# Mutational analysis of a nanobody against carbon monoxide dehydrogenase subunit G

The surface covered on carbon monoxide dehydrogenase subunit G from Paracoccaceae comprised a helical stretch rich in methionine and leucine, hydrophobic strand residues, and an asparagine and a glutamine in loops. All structures and changes in binding described here were computed, not measured.

Target sequence: MNLTTRTRLDDCPADIYARLSDPARLAHLNDSMQVIPTDPDAWTVKAQMNGADVEADLVCTVREAPDRLIYQATAQGLVITLEFVLSEEGDGTDLTVVLDFAGASMKGKMLMQGLKLMAPKMQTGLDKMVYKLARPT

Starting nanobody (VHH): QVQLVESGGGLVQPGGSLRLSCAASGSTSSIYFMGWYRQAPGEQRESVASMVITFLTDYADSVKGRFTISRDNAKNTVALQMNSLKPEDTAVYYCHALALIDDRDYDYWGQGTQVTVSS

Here is the predicted structure of the unmutated complex.
Amino acid sequence: MNLTTRTRLDDCPADIYARLSDPARLAHLNDSMQVIPTDPDAWTVKAQMNGADVEADLVCTVREAPDRLIYQATAQGLVITLEFVLSEEGDGTDLTVVLDFAGASMKGKMLMQGLKLMAPKMQTGLDKMVYKLARPT
Amino acid sequence: QVQLVESGGGLVQPGGSLRLSCAASGSTSSIYFMGWYRQAPGEQRESVASMVITFLTDYADSVKGRFTISRDNAKNTVALQMNSLKPEDTAVYYCHALALIDDRDYDYWGQGTQVTVSS
Repeated sequence: MNLTTRTRLDDCPADIYARLSDPARLAHLNDSMQVIPTDPDAWTVKAQMNGADVEADLVCTVREAPDRLIYQATAQGLVITLEFVLSEEGDGTDLTVVLDFAGASMKGKMLMQGLKLMAPKMQTGLDKMVYKLARPT
Repeated sequence: QVQLVESGGGLVQPGGSLRLSCAASGSTSSIYFMGWYRQAPGEQRESVASMVITFLTDYADSVKGRFTISRDNAKNTVALQMNSLKPEDTAVYYCHALALIDDRDYDYWGQGTQVTVSS
């Protein structure tokens, strides 16, 4: 399953790259979200959703400043890939974000089937995440 | 393979509350989606509330803020808490589940439970 967002931002690629390269900013998305460094370029992300604890292992796999970032996460049998591509557009930035999901286990395949049913809600969630993470707090 | 049994329907006055429950049995570990649909006489069946596994929820606009879908610790029971009920909520309420068994999608429906909102 693959979702894409493209947006134009007023800030330059370097400023946006710096914000996107800081996973601690994920805590701004949800009051229950915790981002815990585990190793260089690795984190554990914890959140509570509908009373259930959700946990993901997050790794930054590509850092090509200021043009490209790739994160990979694993949670509940899903493998999640998040790619940020930044290019200059006038005085600002053209940002493309690709979110990819794959089921690595039977539970992950079941979850992916359910996420497909909620595709509009998942797209809205991606758009909100990009809006919050790419802009100044 | 999966059987769904609804309970908790009945007659209630406007402004009242009801809690519906749906118990799943059989191959329940394969269920990835559970939801509530309703159908009034002469109307099409419509989605009311749904849940993917334990954390993604969705609601019809007409019930937002009044209805809450939740899942039991057992993960085999889904509930619908219905508050501030209106005559327009009168319908047969059906439990719906989707399961992935041997890489095939299956859908299951309960037999329904009547909810009547009348003074």

Numbering ran sequentially along each chain, without an antibody scheme. Each nanobody mutant was built on and compared with the template, the best design at that point.

## p.Tyr32Trp, p.Ile53Leu and p.Leu56Phe

The starting nanobody could not be placed reliably on the target, so Tyr32 in CDR1 and Ile53 and Leu56 in CDR2 had no assignable partners. Relative to this template, two enlargements and an isomer swap were predicted to disfavor complex formation. The mutant's placement was also uncertain, leaving the cause unknown.

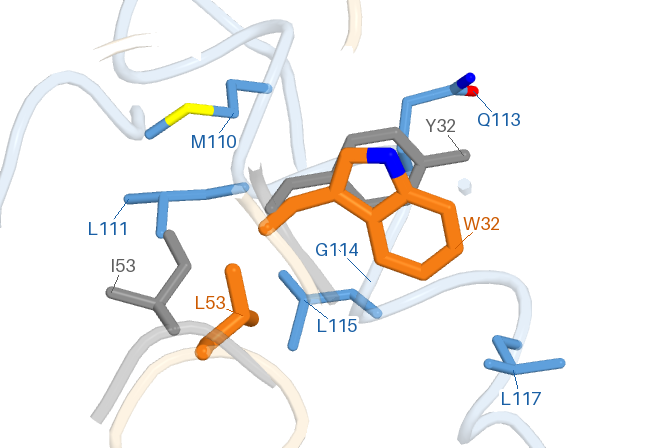
p.Tyr32Trp and p.Ile53Leu (old side chains gray, new orange) are shown with target residues (blue) including Met110, Leu111 and Leu117. The close-ups each come from a single predicted structure, whose polar contacts are dashed; some don't hold up in repeat predictions, and the text doesn't count them.

## p.Phe55Gln

A polar amide replaced the Phe55 ring in CDR2, whose contacts were undefined. The mutant was predicted to bind more weakly than the template. Lost hydrophobic surface may have mattered, but no dependable structure supported this.

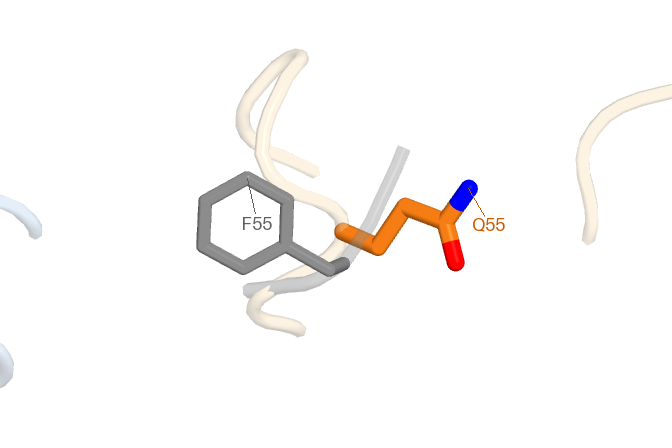
p.Phe55Gln is shown with the template laid onto the mutant's pose and no target residue nearby.

## p.Asp58Arg

This mutation reversed the charge of Asp58 in CDR2, also without known partners. The computed outcome was a less stable complex. The binding geometry remained unresolved and offered no explanation.

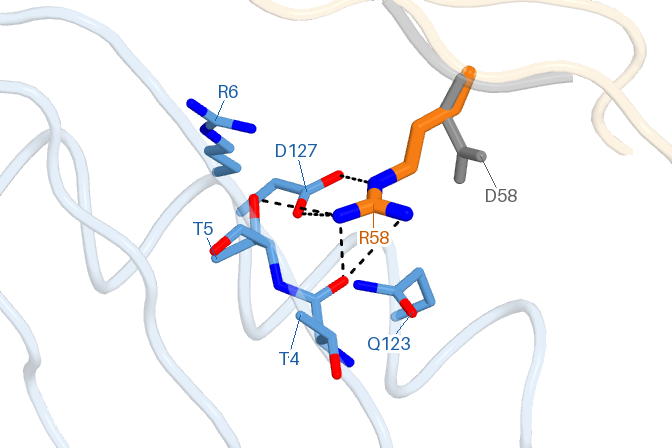
p.Asp58Arg is shown near target Arg6, Gln123 and Asp127, with the template laid onto the mutant's pose.

## p.Tyr32Asn, p.Thr54Val and p.Leu98Ser

Tyr32 and CDR3 residue Leu98 became smaller and more polar, while Thr54 in CDR2 lost its hydroxyl; none had defined contacts. Modelling suggested that the combination hindered recognition. Again, no trustworthy pose showed why.

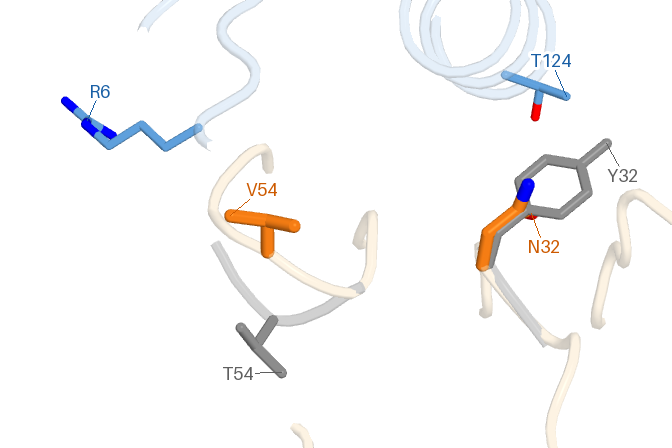
p.Tyr32Asn and p.Thr54Val are shown near target Arg6 and Thr124, with the template laid onto the mutant's pose.

## p.Ser50Lys, p.Thr54Pro and p.Leu56Val

Three CDR2 residues without established partners changed together. Next to the template, the mutant was predicted to bind better, and it became the new template.

A credible pose emerged: Lys50 lay against target Met118, Val56 met target Leu115 and Met118, and Pro54 grazed target Gln76. Proline may have stiffened the loop while the other side chains supplied nonpolar contact, although their contributions could not be separated.

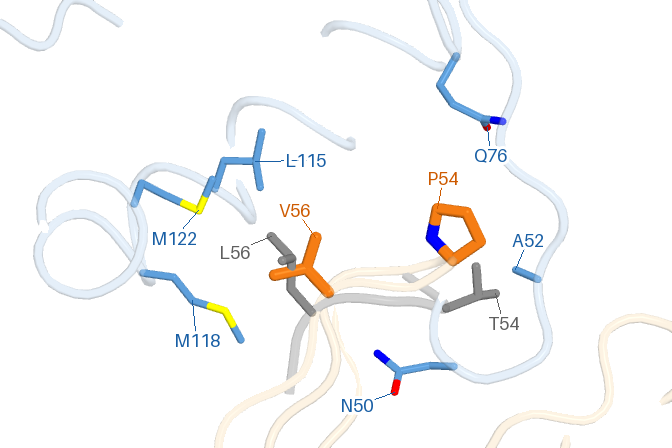
p.Leu56Val and p.Thr54Pro are shown with target Gln76, Leu115 and Met118.

## p.Tyr32Asp, p.Phe33Tyr and p.Phe55Arg

In CDR1, Tyr32 covered target Met110, Gln113 and Gly114, and Phe33 rested on target Leu117. Phe55 contacted target Met49, Val54 and Gln76, with a backbone hydrogen bond to Asn50. With these mutations applied, predicted binding was greatly reduced. The pose became unreliable, plausibly because two charges entered largely nonpolar surroundings.

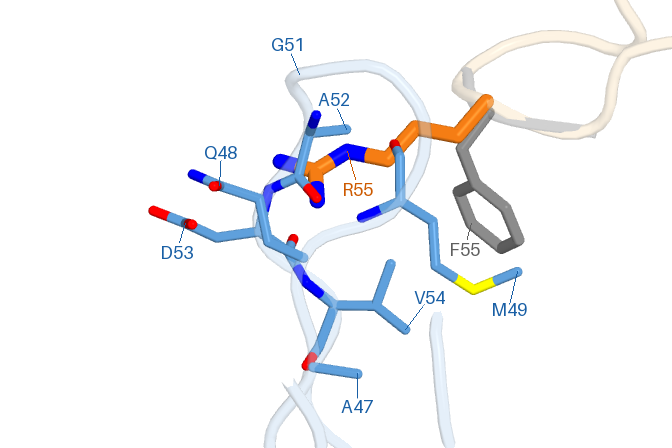
p.Phe55Arg is laid onto the template's pose beside target Met49, Ala52 and Val54.

## p.Ser30Tyr, p.Phe33Ile and p.Val52Pro

Ser30 in CDR1 brushed target Met110, Phe33 met target Leu117, and Val52 in CDR2 sat against target Gly114 and Met118. Relative to the template, the mutations were predicted to strongly disfavor complex formation. No contacts could be assigned; proline may have distorted CDR2, or the lost ring may have mattered.

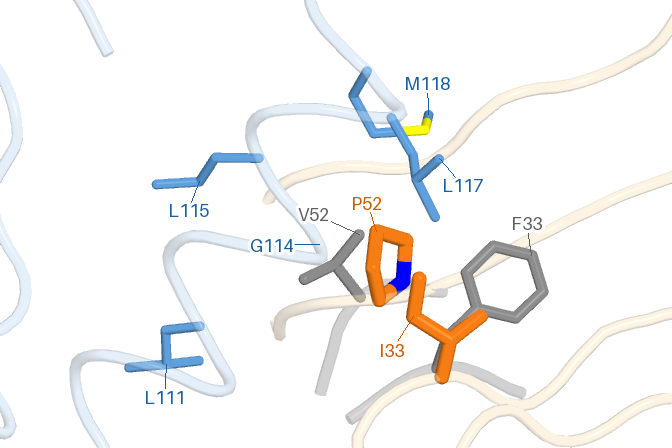
p.Val52Pro and p.Phe33Ile are shown with target Gly114, Leu117 and Met118.

## p.Leu98Lys

Leu98 only just reached target Leu117. The lysine mutant was predicted to bind more tightly than the template and was carried forward.

Lys98 packed against that leucine, although binder Asp105 lost its hydrogen bond to target Gln113. Lysine's longer, flexible methylene chain probably reached a surface that branched leucine could not, while allowing the charge to stay solvated.

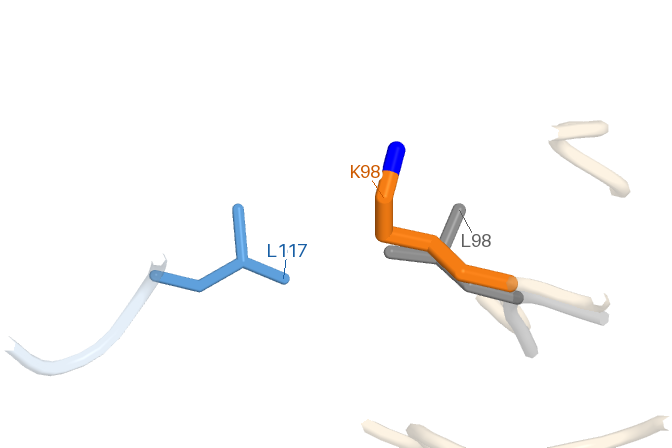
p.Leu98Lys is shown with target Leu117.

## p.Pro54Ala, p.Val56Leu and p.Lys98Leu

Pro54 skimmed target Gln76, Val56 engaged target Leu115 and Met118, and Lys98 lay on target Leu117. The computed outcome was marked destabilization of the complex.

Ala54 grazed target Asn50 and Ala52, while Leu56 exchanged target Leu115 for Met122. Leu98 made only marginal contact. Binder Asp105 regained its hydrogen bond, but Thr57 lost one to target Asn50. Reverting the favorable lysine probably explained part of the decline.

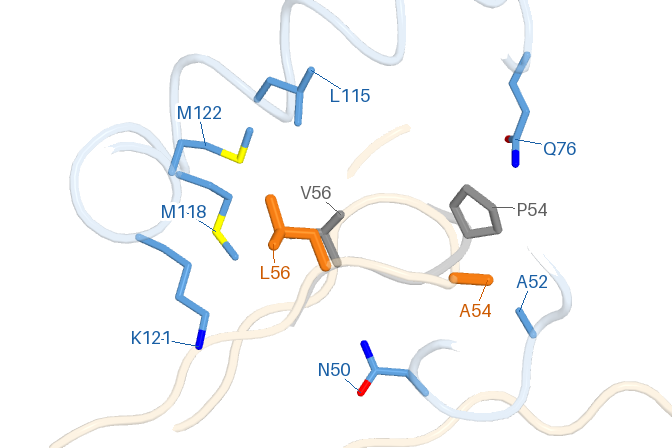
p.Val56Leu and p.Pro54Ala are shown with target Asn50, Leu115, Met118 and Met122.

## p.Phe33Tyr, p.Phe55Gln and p.Leu100Pro

Phe33 and CDR3 residue Leu100 contacted target Leu117 and Met110, respectively, while Phe55 nestled among target Met49, Ala52, Val54 and Gln76. Modelling suggested that the mutations severely hindered recognition. The mutant could not be placed reliably, perhaps because three hydrophobic contacts were disturbed at once.

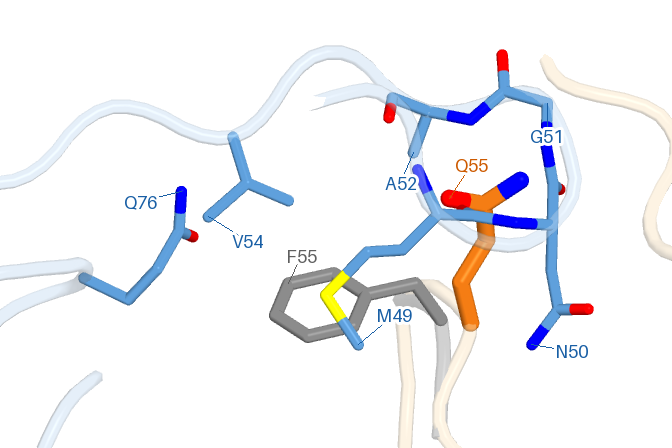
p.Phe55Gln is laid onto the template's pose beside target Met49, Val54 and Gln76.

## p.Thr57Asp

Thr57 in CDR2 formed a hydrogen bond to target Asn50 and a backbone one to target Lys121. Next to the template, the mutant was predicted to bind worse.

Asp57 kept neither bond, and Val56 left target Leu115. These losses apparently outweighed a new backbone hydrogen bond between Pro54 and target Asn50 and new packing of Phe55 against target Leu111.

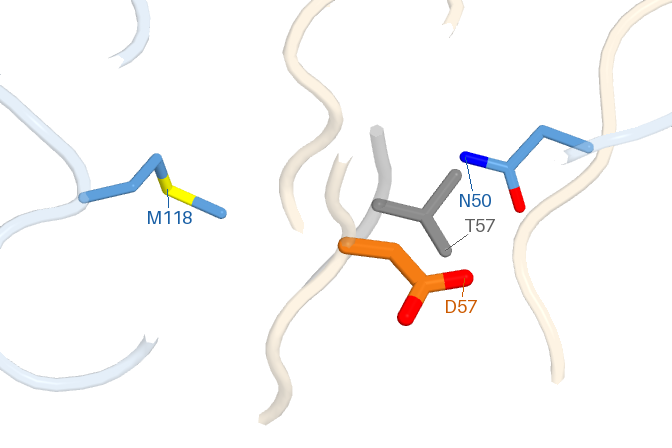
p.Thr57Asp is shown with target Asn50 and Met118.

## p.Tyr32Ile, p.Phe55Ile and p.Thr57Tyr

Tyr32 lay on the target's helical stretch, Phe55 on its strand patch, and Thr57 bonded to its Asn50 and Lys121. With all three replaced, binding was expected to fall sharply.

The pose shifted. Ile32 retained the tyrosine's partners, but Ile55 kept only target Met49, and Tyr57 leaned on target Asn50 without hydrogen bonding. The CDR2 mutations therefore seemed the likelier cause.

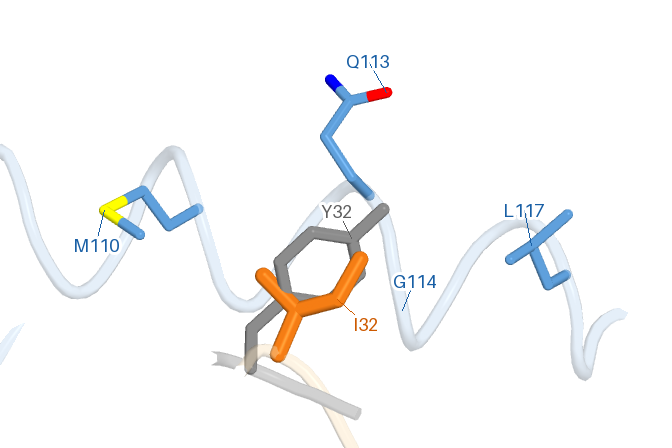
p.Tyr32Ile is shown with target Met110, Gln113 and Gly114.

## p.Val52Met, p.Ile53Ala and p.Thr57His

Val52 abutted target Gly114 and Met118, Ile53 grazed target Leu111, and Thr57 held its hydrogen bonds. Relative to the template, the mutations were predicted to disfavor complex formation heavily. No credible pose remained; methionine may have been too long for the close approach to the target's glycine.

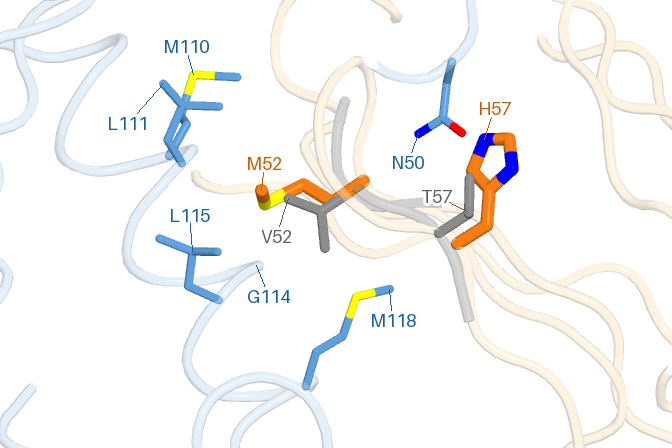
p.Val52Met and p.Thr57His are shown with target Asn50, Gly114 and Met118.

## p.Phe33Arg, p.Val56Leu and p.Lys98Leu

Phe33 and Lys98 shared target Leu117, and Val56 touched target Leu115 and Met118. The mutant was predicted to bind far more weakly than the template. Its placement was uncertain, possibly because both partners of target Leu117 had been replaced.

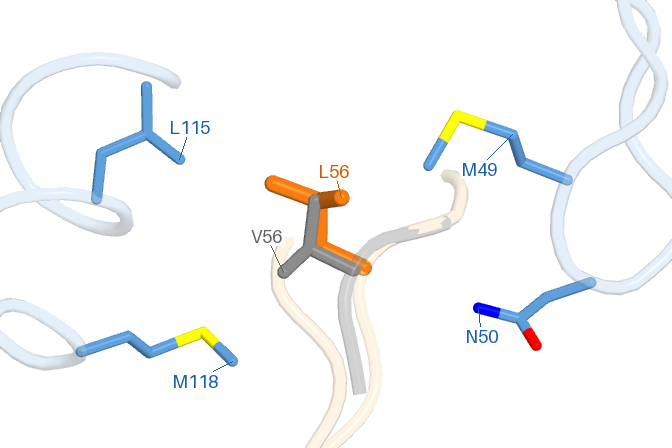
p.Val56Leu is shown with target Met49, Asn50, Leu115 and Met118.

## p.Ile53Phe, p.Phe55Leu and p.Thr57Asp

Ile53 scarcely reached target Leu111, Phe55 occupied the strand patch, and Thr57 bonded to target Asn50 and Lys121. The computed outcome was a large stabilization of the complex, and this mutant became the template.

The CDR2 contacts were redistributed. Phe53 lay against target Asn50 and Ala52, while Leu55 took over target Leu115 from Val56. Target Asn50 also gained packing from Met51 and a backbone hydrogen bond with Pro54. Target Met118 gained binder Phe33 but lost Val52 and Asp58. Because p.Thr57Asp alone had been unfavorable, the benefit probably depended on moving the aromatic ring from position 55 to 53.

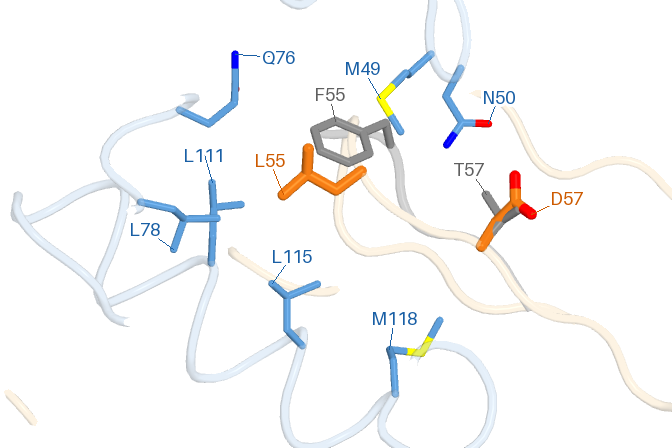
p.Phe55Leu and p.Thr57Asp are shown near target Asn50, Leu115 and Met118, with the preceding template laid onto the mutant's pose.

## p.Ser30Pro, p.Asp57Glu and p.Leu100Lys

Ser30 brushed target Met110, Leu100 packed against it, and Asp57 lightly touched target Asn50, Met118 and Lys121. Modelling suggested that the mutations hindered recognition.

Glu57 gained a hydrogen bond to target Asn50, as did Lys100 and Asp105 to target Gln113. Such bonds compete with water and may not have repaid the lost hydrophobic contact between Leu100 and target Met110.

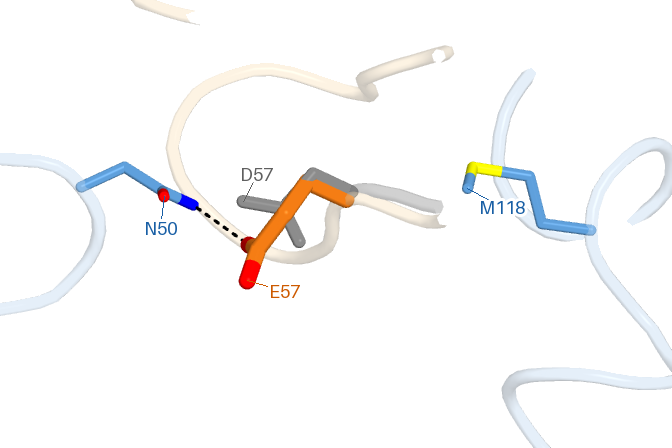
p.Asp57Glu is shown with target Asn50 and Met118.

## p.Ser30Leu

Ser30 lay at the fringe of the interface, by target Met110. With leucine in its place, predicted binding was about the same, and the template was retained. Leu30 made the same glancing contact, suggesting that its extra bulk went unused.

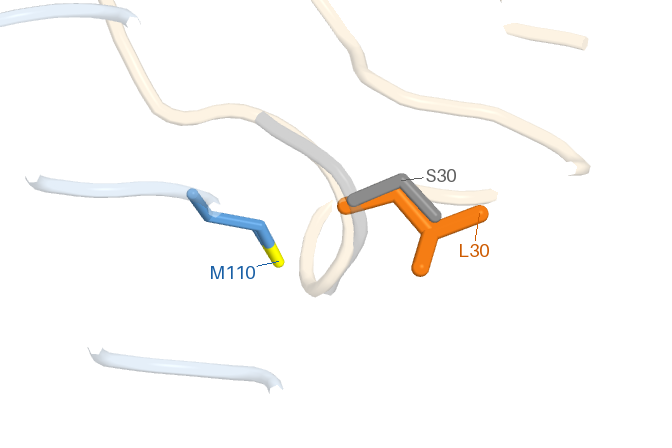
p.Ser30Leu is shown with target Met110.

## p.Phe53Lys

Phe53 covered target Asn50 and Ala52. Relative to the template, lysine was predicted to disfavor complex formation.

Lys53 merely grazed target Leu111, and binder Phe33, Met51 and Pro54 lost packing against target Met118, Asn50 and Ala52, respectively. New contacts from binder Leu55 and Val56 apparently did not compensate. The ring thus seemed to support its neighbors' contacts as well as making its own.

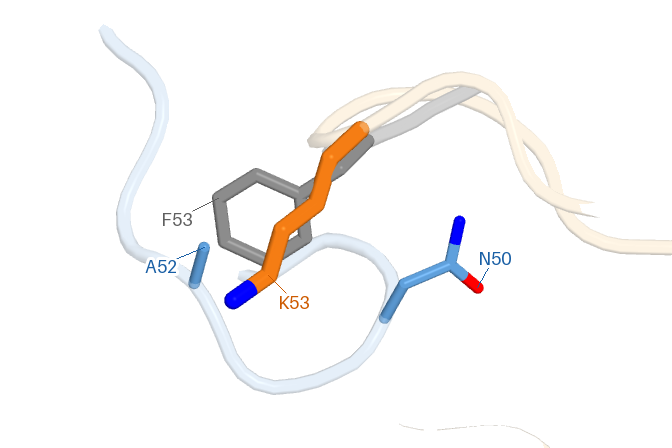
p.Phe53Lys is shown with target Asn50 and Ala52.

## The resulting design

The best design carried p.Ser50Lys, p.Ile53Phe, p.Thr54Pro, p.Phe55Leu, p.Leu56Val, p.Thr57Asp and p.Leu98Lys. It was predicted to bind far better than the starting nanobody, through a confidently modelled interface.

Final sequence: QVQLVESGGGLVQPGGSLRLSCAASGSTSSIYFMGWYRQAPGEQRESVAKMVFPLVDDYADSVKGRFTISRDNAKNTVALQMNSLKPEDTAVYYCHAKALIDDRDYDYWGQGTQVTVSS

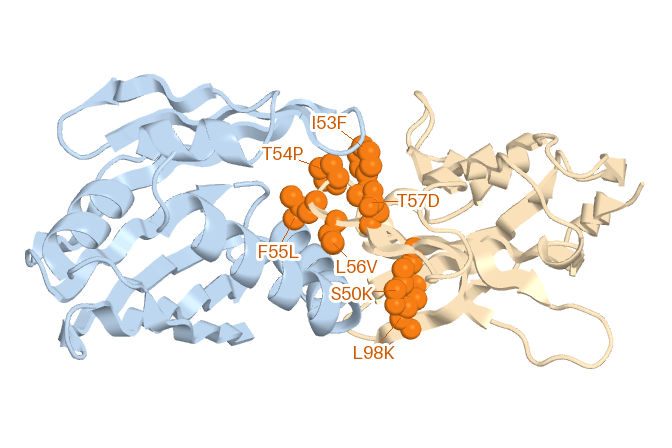
The final complex is shown with the target pale blue, the nanobody pale orange and the mutated side chains as orange spheres.

The predictions favored nonpolar coverage of the target's helical stretch: Tyr32 and Leu100 on target Met110, Phe33 and the long chain of Lys98 on target Leu117, compact Val52 against target Gly114, Leu55 on target Leu115, and Lys50 and Val56 on target Met118. Beside this stretch, they favored aromatic Phe53 followed by Pro54 over target Asn50 and Ala52. Acidic Asp58 added a salt bridge to target Lys121. Single mutations on a defined interface supported Phe53 and Lys98 most directly; most other preferences rested on combined mutations.

The predictions disfavored lysine at binder position 53, polar residues at 55, and combinations that replaced Phe33, Val52 or Leu100, even when hydrogen bonds were gained. Leucine at position 30 offered nothing. Asp57 was unfavorable alone yet present in the best design, suggesting that CDR2 was best judged as a unit.